# A nanobody at the loops and strands of an FHA domain

On this FHA domain-containing protein from the Terrabacteria group, the binding site mixes greasy side chains with acidic and basic ones across loops and short strands. A binder has to cover the nonpolar patches without leaving neighboring charges or backbone groups stranded, away from both water and a partner.

All structures and effects here come from a prediction model, and real binding may differ.

Target sequence: MAVRHGAPTGEEVPLLGQRLVVGRFDPETGPVDVDLSASADAAHISRQHGELSREADGRWVVRDLGSTNGVFVKAGADPAFGPRITAPRPLSNGDEVAFGNARFIFKTE

Starting nanobody: DVQLVESGGGLVQPGGSLRLSCAASESISNFLLMAWYRQGPGEQRELVAVIFSSGKTYYADSVKGRFTISRDNAKNMVYLLMSNLRPEDTAVYYCNRGPNSPWGQGTQVTVSS

Residues are numbered sequentially along each chain, not by an antibody scheme. Swaps always refer to the nanobody, and each variant was compared with its parent, the best design up to that point.

At the start, the nanobody's CDR1 lay against target P14, P31, V34 and D35. CDR2 and framework L47 gathered around target F25, while CDR3 reached target L16, R19 and the stretch from P31 to D33.

## The loop around target P31

P99->D with S101->R was predicted to impair binding severely. Binder P99 in CDR3 had rested on target P31, V32 and D33, while S101 only grazed D33. The model could not place this variant reliably. An aspartate beside target D33 may have been repelled, though neither swap was tested alone.

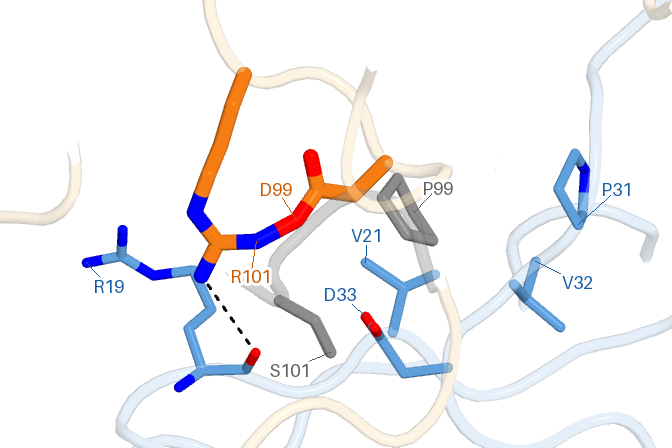
P99->D and S101->R near target P31, V32 and D33, with old side chains gray, new ones orange and target residues blue. The close-ups each come from a single predicted structure, whose polar contacts are dashed; a bond that most other predictions lack is treated as absent in the text.

L33->F with K56->R also underperformed badly in silico. Binder L33 in CDR1 had touched target P31 and D35, and K56 in CDR2 had no consistent partner. With no trustworthy pose for the variant, the cause remained unclear.

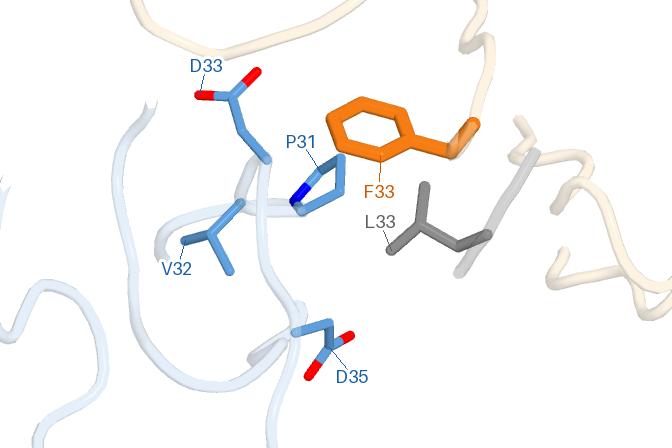
L33->F beside target P31, V32, D33 and D35.

## The strands and the neighboring loops

The next variant combined F31->Y, L33->F, F52->W and N100->R, and its predicted effect was positive. The pose shifted. Binder N100 had hydrogen-bonded to target R19 and D33; R100 instead lay along target R19 and V21 and formed a salt bridge with E51, which may have offset the nearby positive charge of R19.

Binder F33 covered target P31 and V32, W52 kept the contact with target F25, and Y31 had no lasting partner. Binder L32 let go of target V34 and D35. No single swap could take the credit, but phenylalanine at binder position 33 was evidently acceptable in this company. All four entered the new parent.

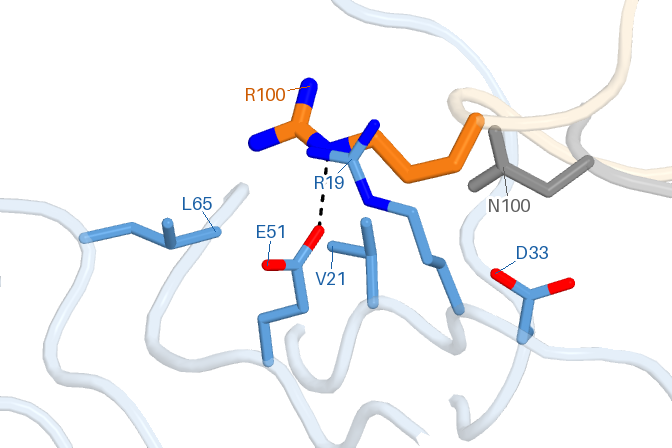
N100->R among target R19, V21, D33 and E51.

F33->S with Y58->S was expected to hurt greatly. Binder F33 had covered target P31 and V32, and Y58 in CDR2 had met target F25 and P27. No dependable pose emerged, plausibly because two small serines could not replace the rings' nonpolar surface.

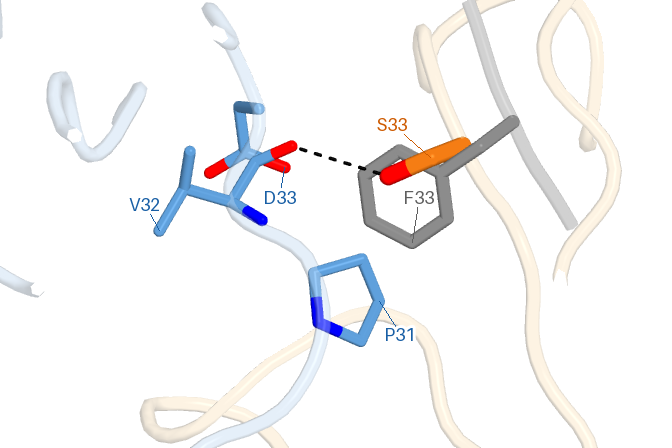
F33->S beside target P31, V32 and D33.

For N30->V, F33->V, V50->W and P99->R together, the predicted effect was strongly negative. In the parent, binder N30 touched target L16, F33 and V50 shared target P31, and P99 met target V21 and V32. Reshaping so many contacts may have spoiled the fit, but the variant's placement was too uncertain to tell.

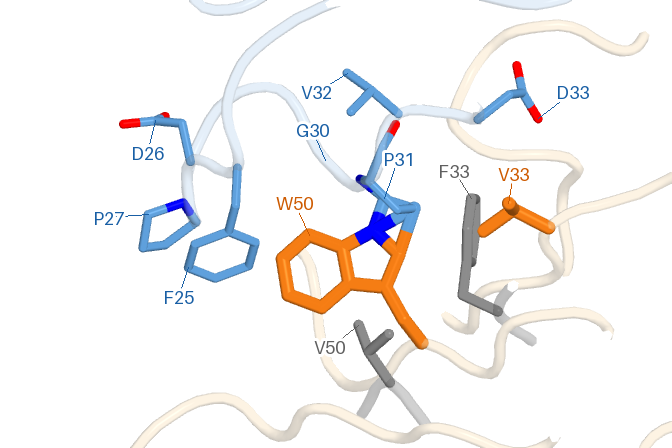
V50->W and F33->V near target F25, P27, P31 and V32.

N30->D with R100->K underperformed in silico. Binder D30 still touched target L16, and K100 reproduced the arginine's contacts with target R19 and V21, along with the E51 salt bridge. These contacts did not explain the decline.

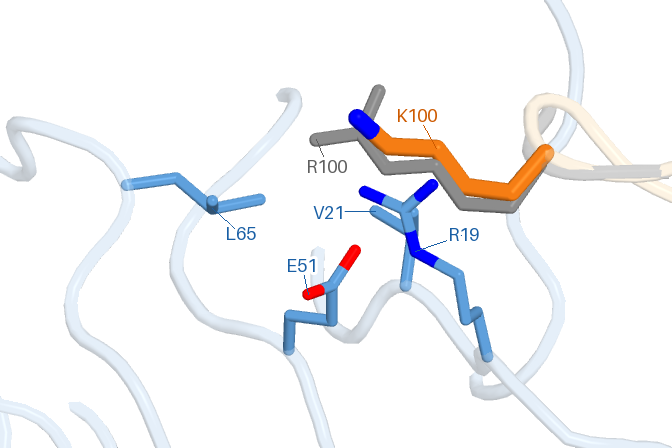
R100->K near target R19, V21 and E51.

## The backbone at target P14 and L16

N30->S with L32->Y was predicted to improve binding substantially. In CDR1, binder L32 had only brushed target D33. Y32 lay against target L16 and D33 and hydrogen-bonded to the backbone of P14 and L16, while binder S30 drew back from L16.

Tyrosine offers a broad ring tipped by a hydroxyl that can both donate and accept hydrogen bonds, a good match for exposed backbone beside a leucine. That made it the likelier contributor, though the swaps were not separated. Both were carried forward.

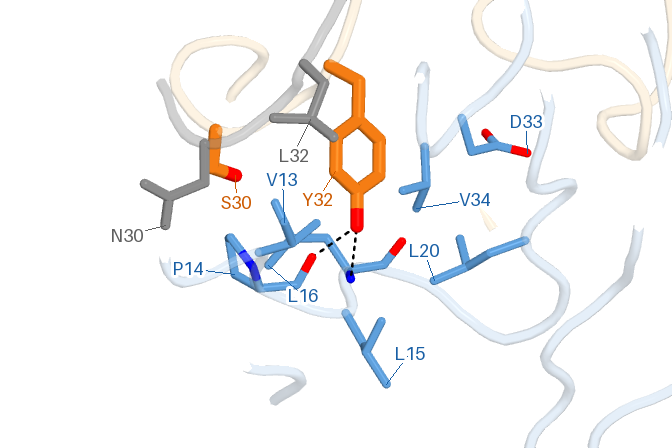
L32->Y and N30->S near target P14, L16 and D33.

Combining Y32->R, F33->W, Y58->F and P99->I was expected to hurt considerably. Binder R32 kept a hydrogen bond to the target's P14 backbone but lost the tyrosine's other contacts. The other three retained their partners, and binder W33 added a hydrogen bond to the target's V32 backbone. Losing the tyrosine at binder position 32 was therefore a plausible cause.

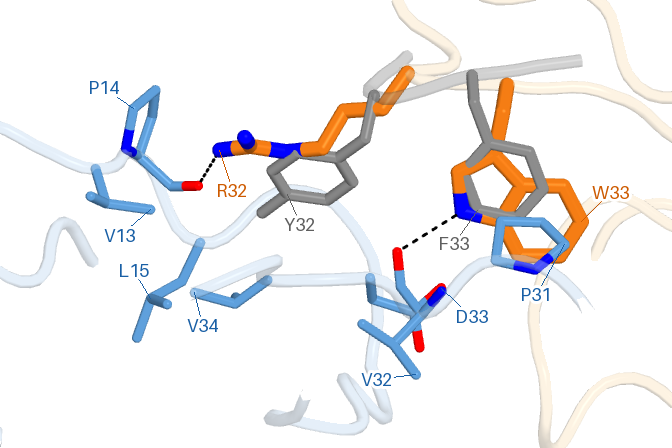
Y32->R and F33->W near target P14, P31, V32 and D33.

## The charged positions and the patch at target F25

P99->H with R100->L fell far short of the parent in silico. Binder H99 kept target V21 but lost V32. Binder L100 touched only target R19, giving up V21 and the salt bridge to E51, which a leucine cannot form. Either loss could have mattered.

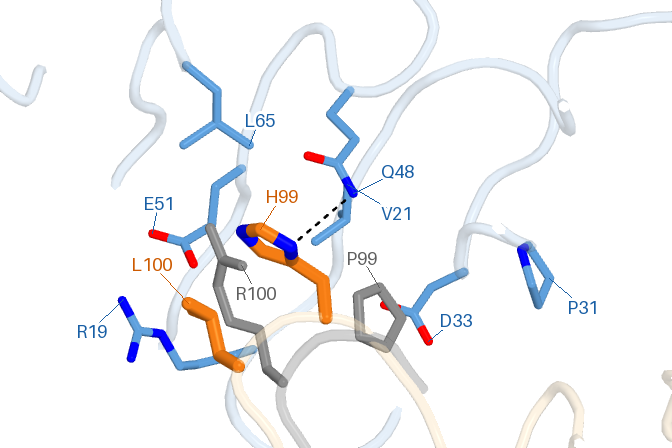
R100->L and P99->H near target R19, V21, D33 and E51.

The predicted effect of F33->Y with Y58->R was sharply negative. Binder Y33 kept the phenylalanine's contacts, added target D33 and hydrogen-bonded to the target's P31 backbone. Binder R58 retained target F25 but lost P27, and binder P99 slipped off target V32. The added polar contacts, including a salt bridge from binder R97 to target D33, apparently could not make up for lost nonpolar contact.

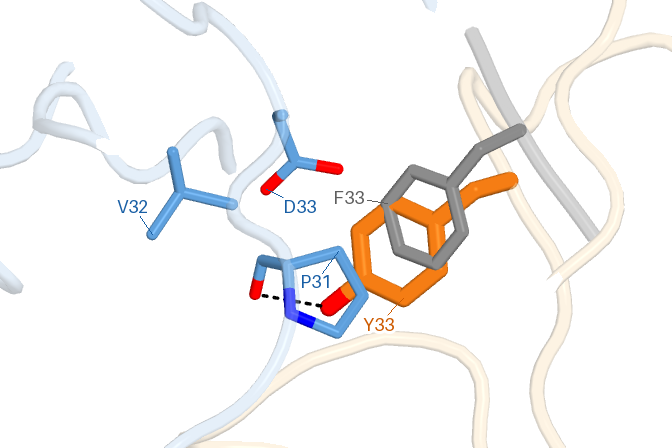
F33->Y beside target P31, V32 and D33.

W52->R with R100->N was predicted to impair binding heavily. Binder R52 in CDR2 gave up the tryptophan's contact with target F25 for a salt bridge with D35. Binder N100 merely skimmed target R19, losing V21 and E51. An exposed ion pair, competing with water, was probably poor compensation.

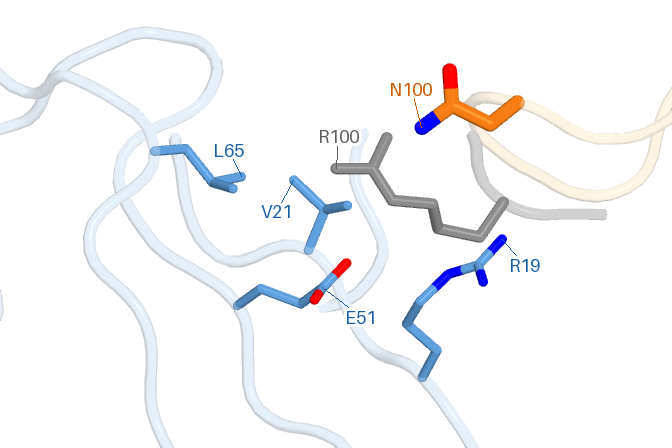
R100->N near target R19, V21 and E51.

## CDR1 and its surroundings

I28->V with M34->S outperformed the parent in silico. Neither CDR1 position touched the target consistently before or after, although binder Y32 gained a contact with target V34. The smaller side chains may have let the loop settle differently, but the contacts offered no direct explanation. Both swaps joined the parent.

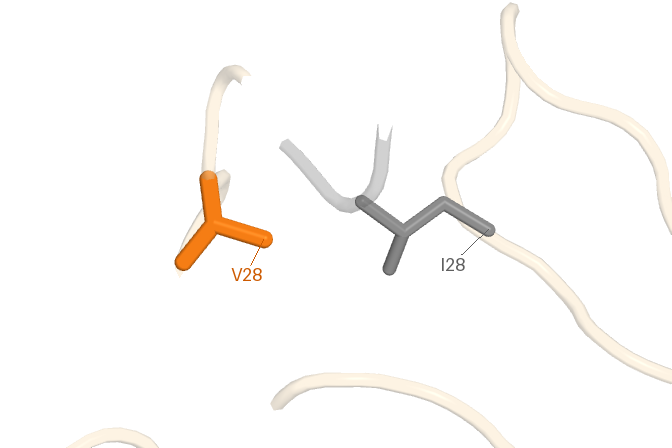
I28->V, with the old binder laid onto the new pose and no target residue close enough to draw.

Y31->I with Y32->A was expected to hurt. Binder position 31 only grazed target L16 with either side chain. Binder A32, however, lost both backbone hydrogen bonds and the contacts with target L16 and V34, barely reaching D33. This again suggested that the tyrosine there mattered.

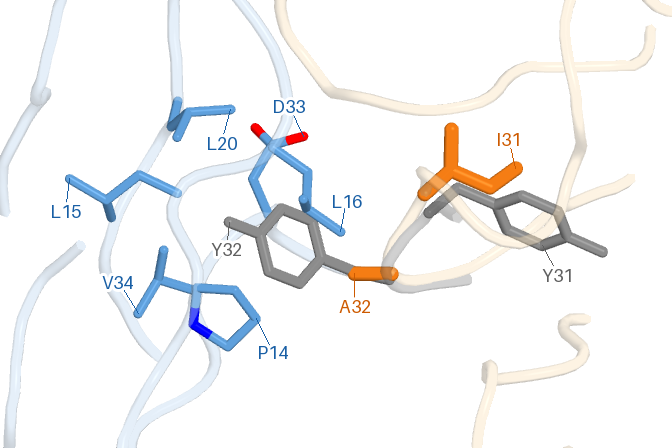
Y32->A and Y31->I near target P14, L16, D33 and V34.

## From the P31 loop to the strands

F33->P with P99->R underperformed by a wide margin in silico. Binder P33 still met target P31 and V32 and added D33. Binder R99 abandoned the proline's contacts with target V21, V32 and D33 for a hydrogen bond to the T29 backbone. The long, charged side chain seemed ill suited to the spot that compact proline had filled.

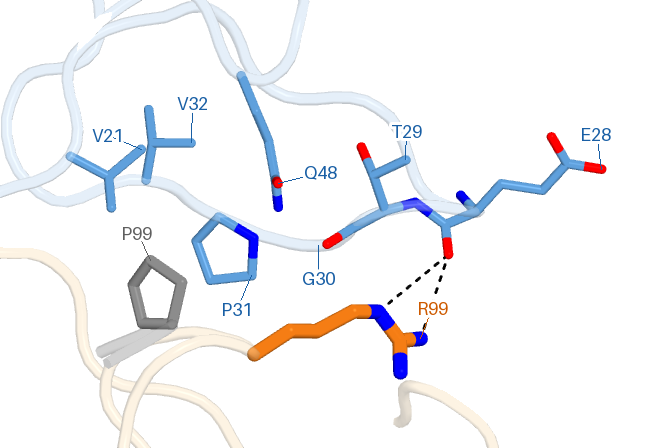
P99->R near target V21, T29, P31 and V32.

For F33->Q with Y58->R, the predicted effect was very negative. The model found no convincing pose once polar side chains replaced the rings over target P31 and V32 and over F25 and P27. As with the serine pair, lost nonpolar coverage was a likely reason.

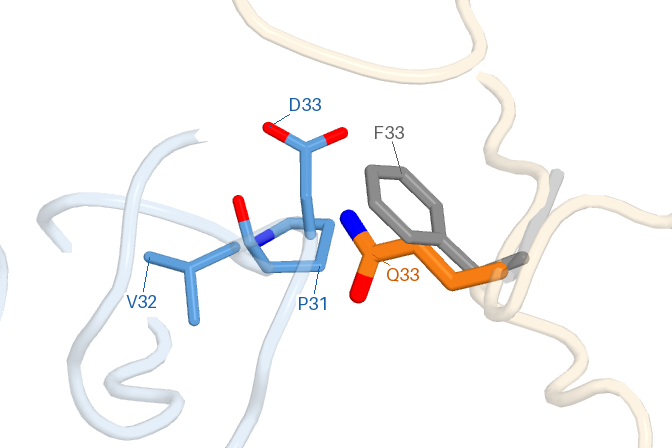
F33->Q near target P31, V32 and D33, with the variant laid onto the earlier design's pose.

S30->N, Y32->K, T57->I and R100->N together were predicted to impair binding. Binder N30 still only brushed target L16, and position 57 stayed clear of the target. Binder K32 lost the tyrosine's hydrogen bonds and nearly all its contacts. This time binder N100 hydrogen-bonded to target E51 and the R19 backbone, but without the arginine's salt bridge or V21 contact. Positions 32 and 100 were thus both suspects.

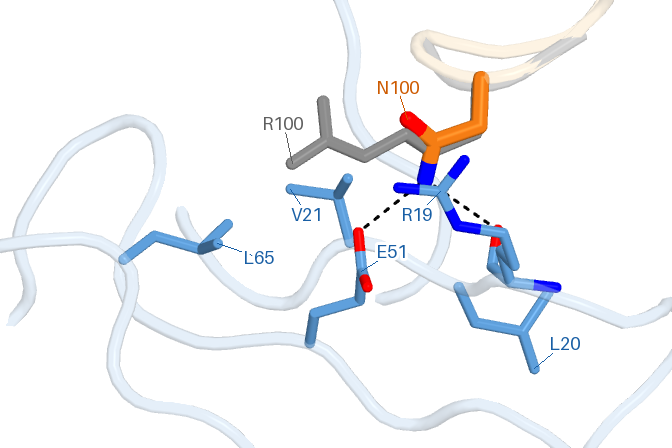
R100->N near target R19, L20, V21 and E51.

## What this target wants

The best design carried I28->V, N30->S, F31->Y, L32->Y, L33->F, M34->S, F52->W and N100->R. It far outperformed the start in silico, with a confidently predicted interface.

Final nanobody: DVQLVESGGGLVQPGGSLRLSCAASESVSSYYFSAWYRQGPGEQRELVAVIWSSGKTYYADSVKGRFTISRDNAKNMVYLLMSNLRPEDTAVYYCNRGPRSPWGQGTQVTVSS

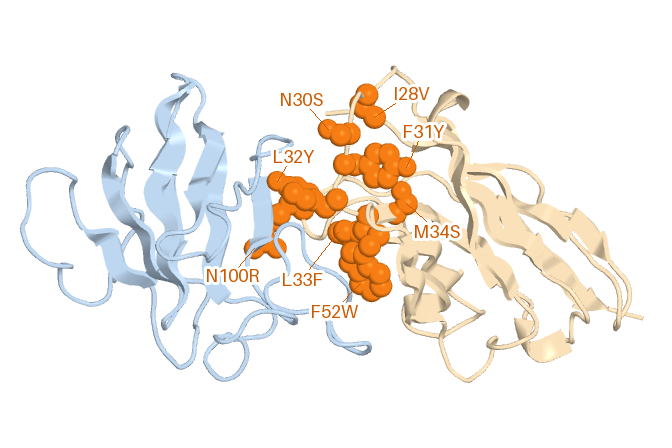
The final complex, with the target pale blue, the binder pale orange and side chains that differ from the start as orange spheres.

The predictions favor a largely aromatic binder face with a few well-placed polar groups. Binder Y32 supplies a ring against target L16, D33 and V34 and hydrogen bonds to the P14 and L16 backbone. Binder F33 covers target P31 and V32, with nonpolar L47 and V50 also meeting P31. Binder W52 and Y58 flank target F25, and Y58 extends to P27. In CDR3, compact P99 fits against target V21, V32 and D33, while R100 spans target R19 and V21 to pair with E51.

The predictions argue against small or charged replacements for these rings, charged or bulky residues at binder position 99, and short, neutral ones at 100. Because the swaps came in groups, each preference is an inference. Trading nonpolar contact for an extra hydrogen bond or salt bridge is generally not expected to help here.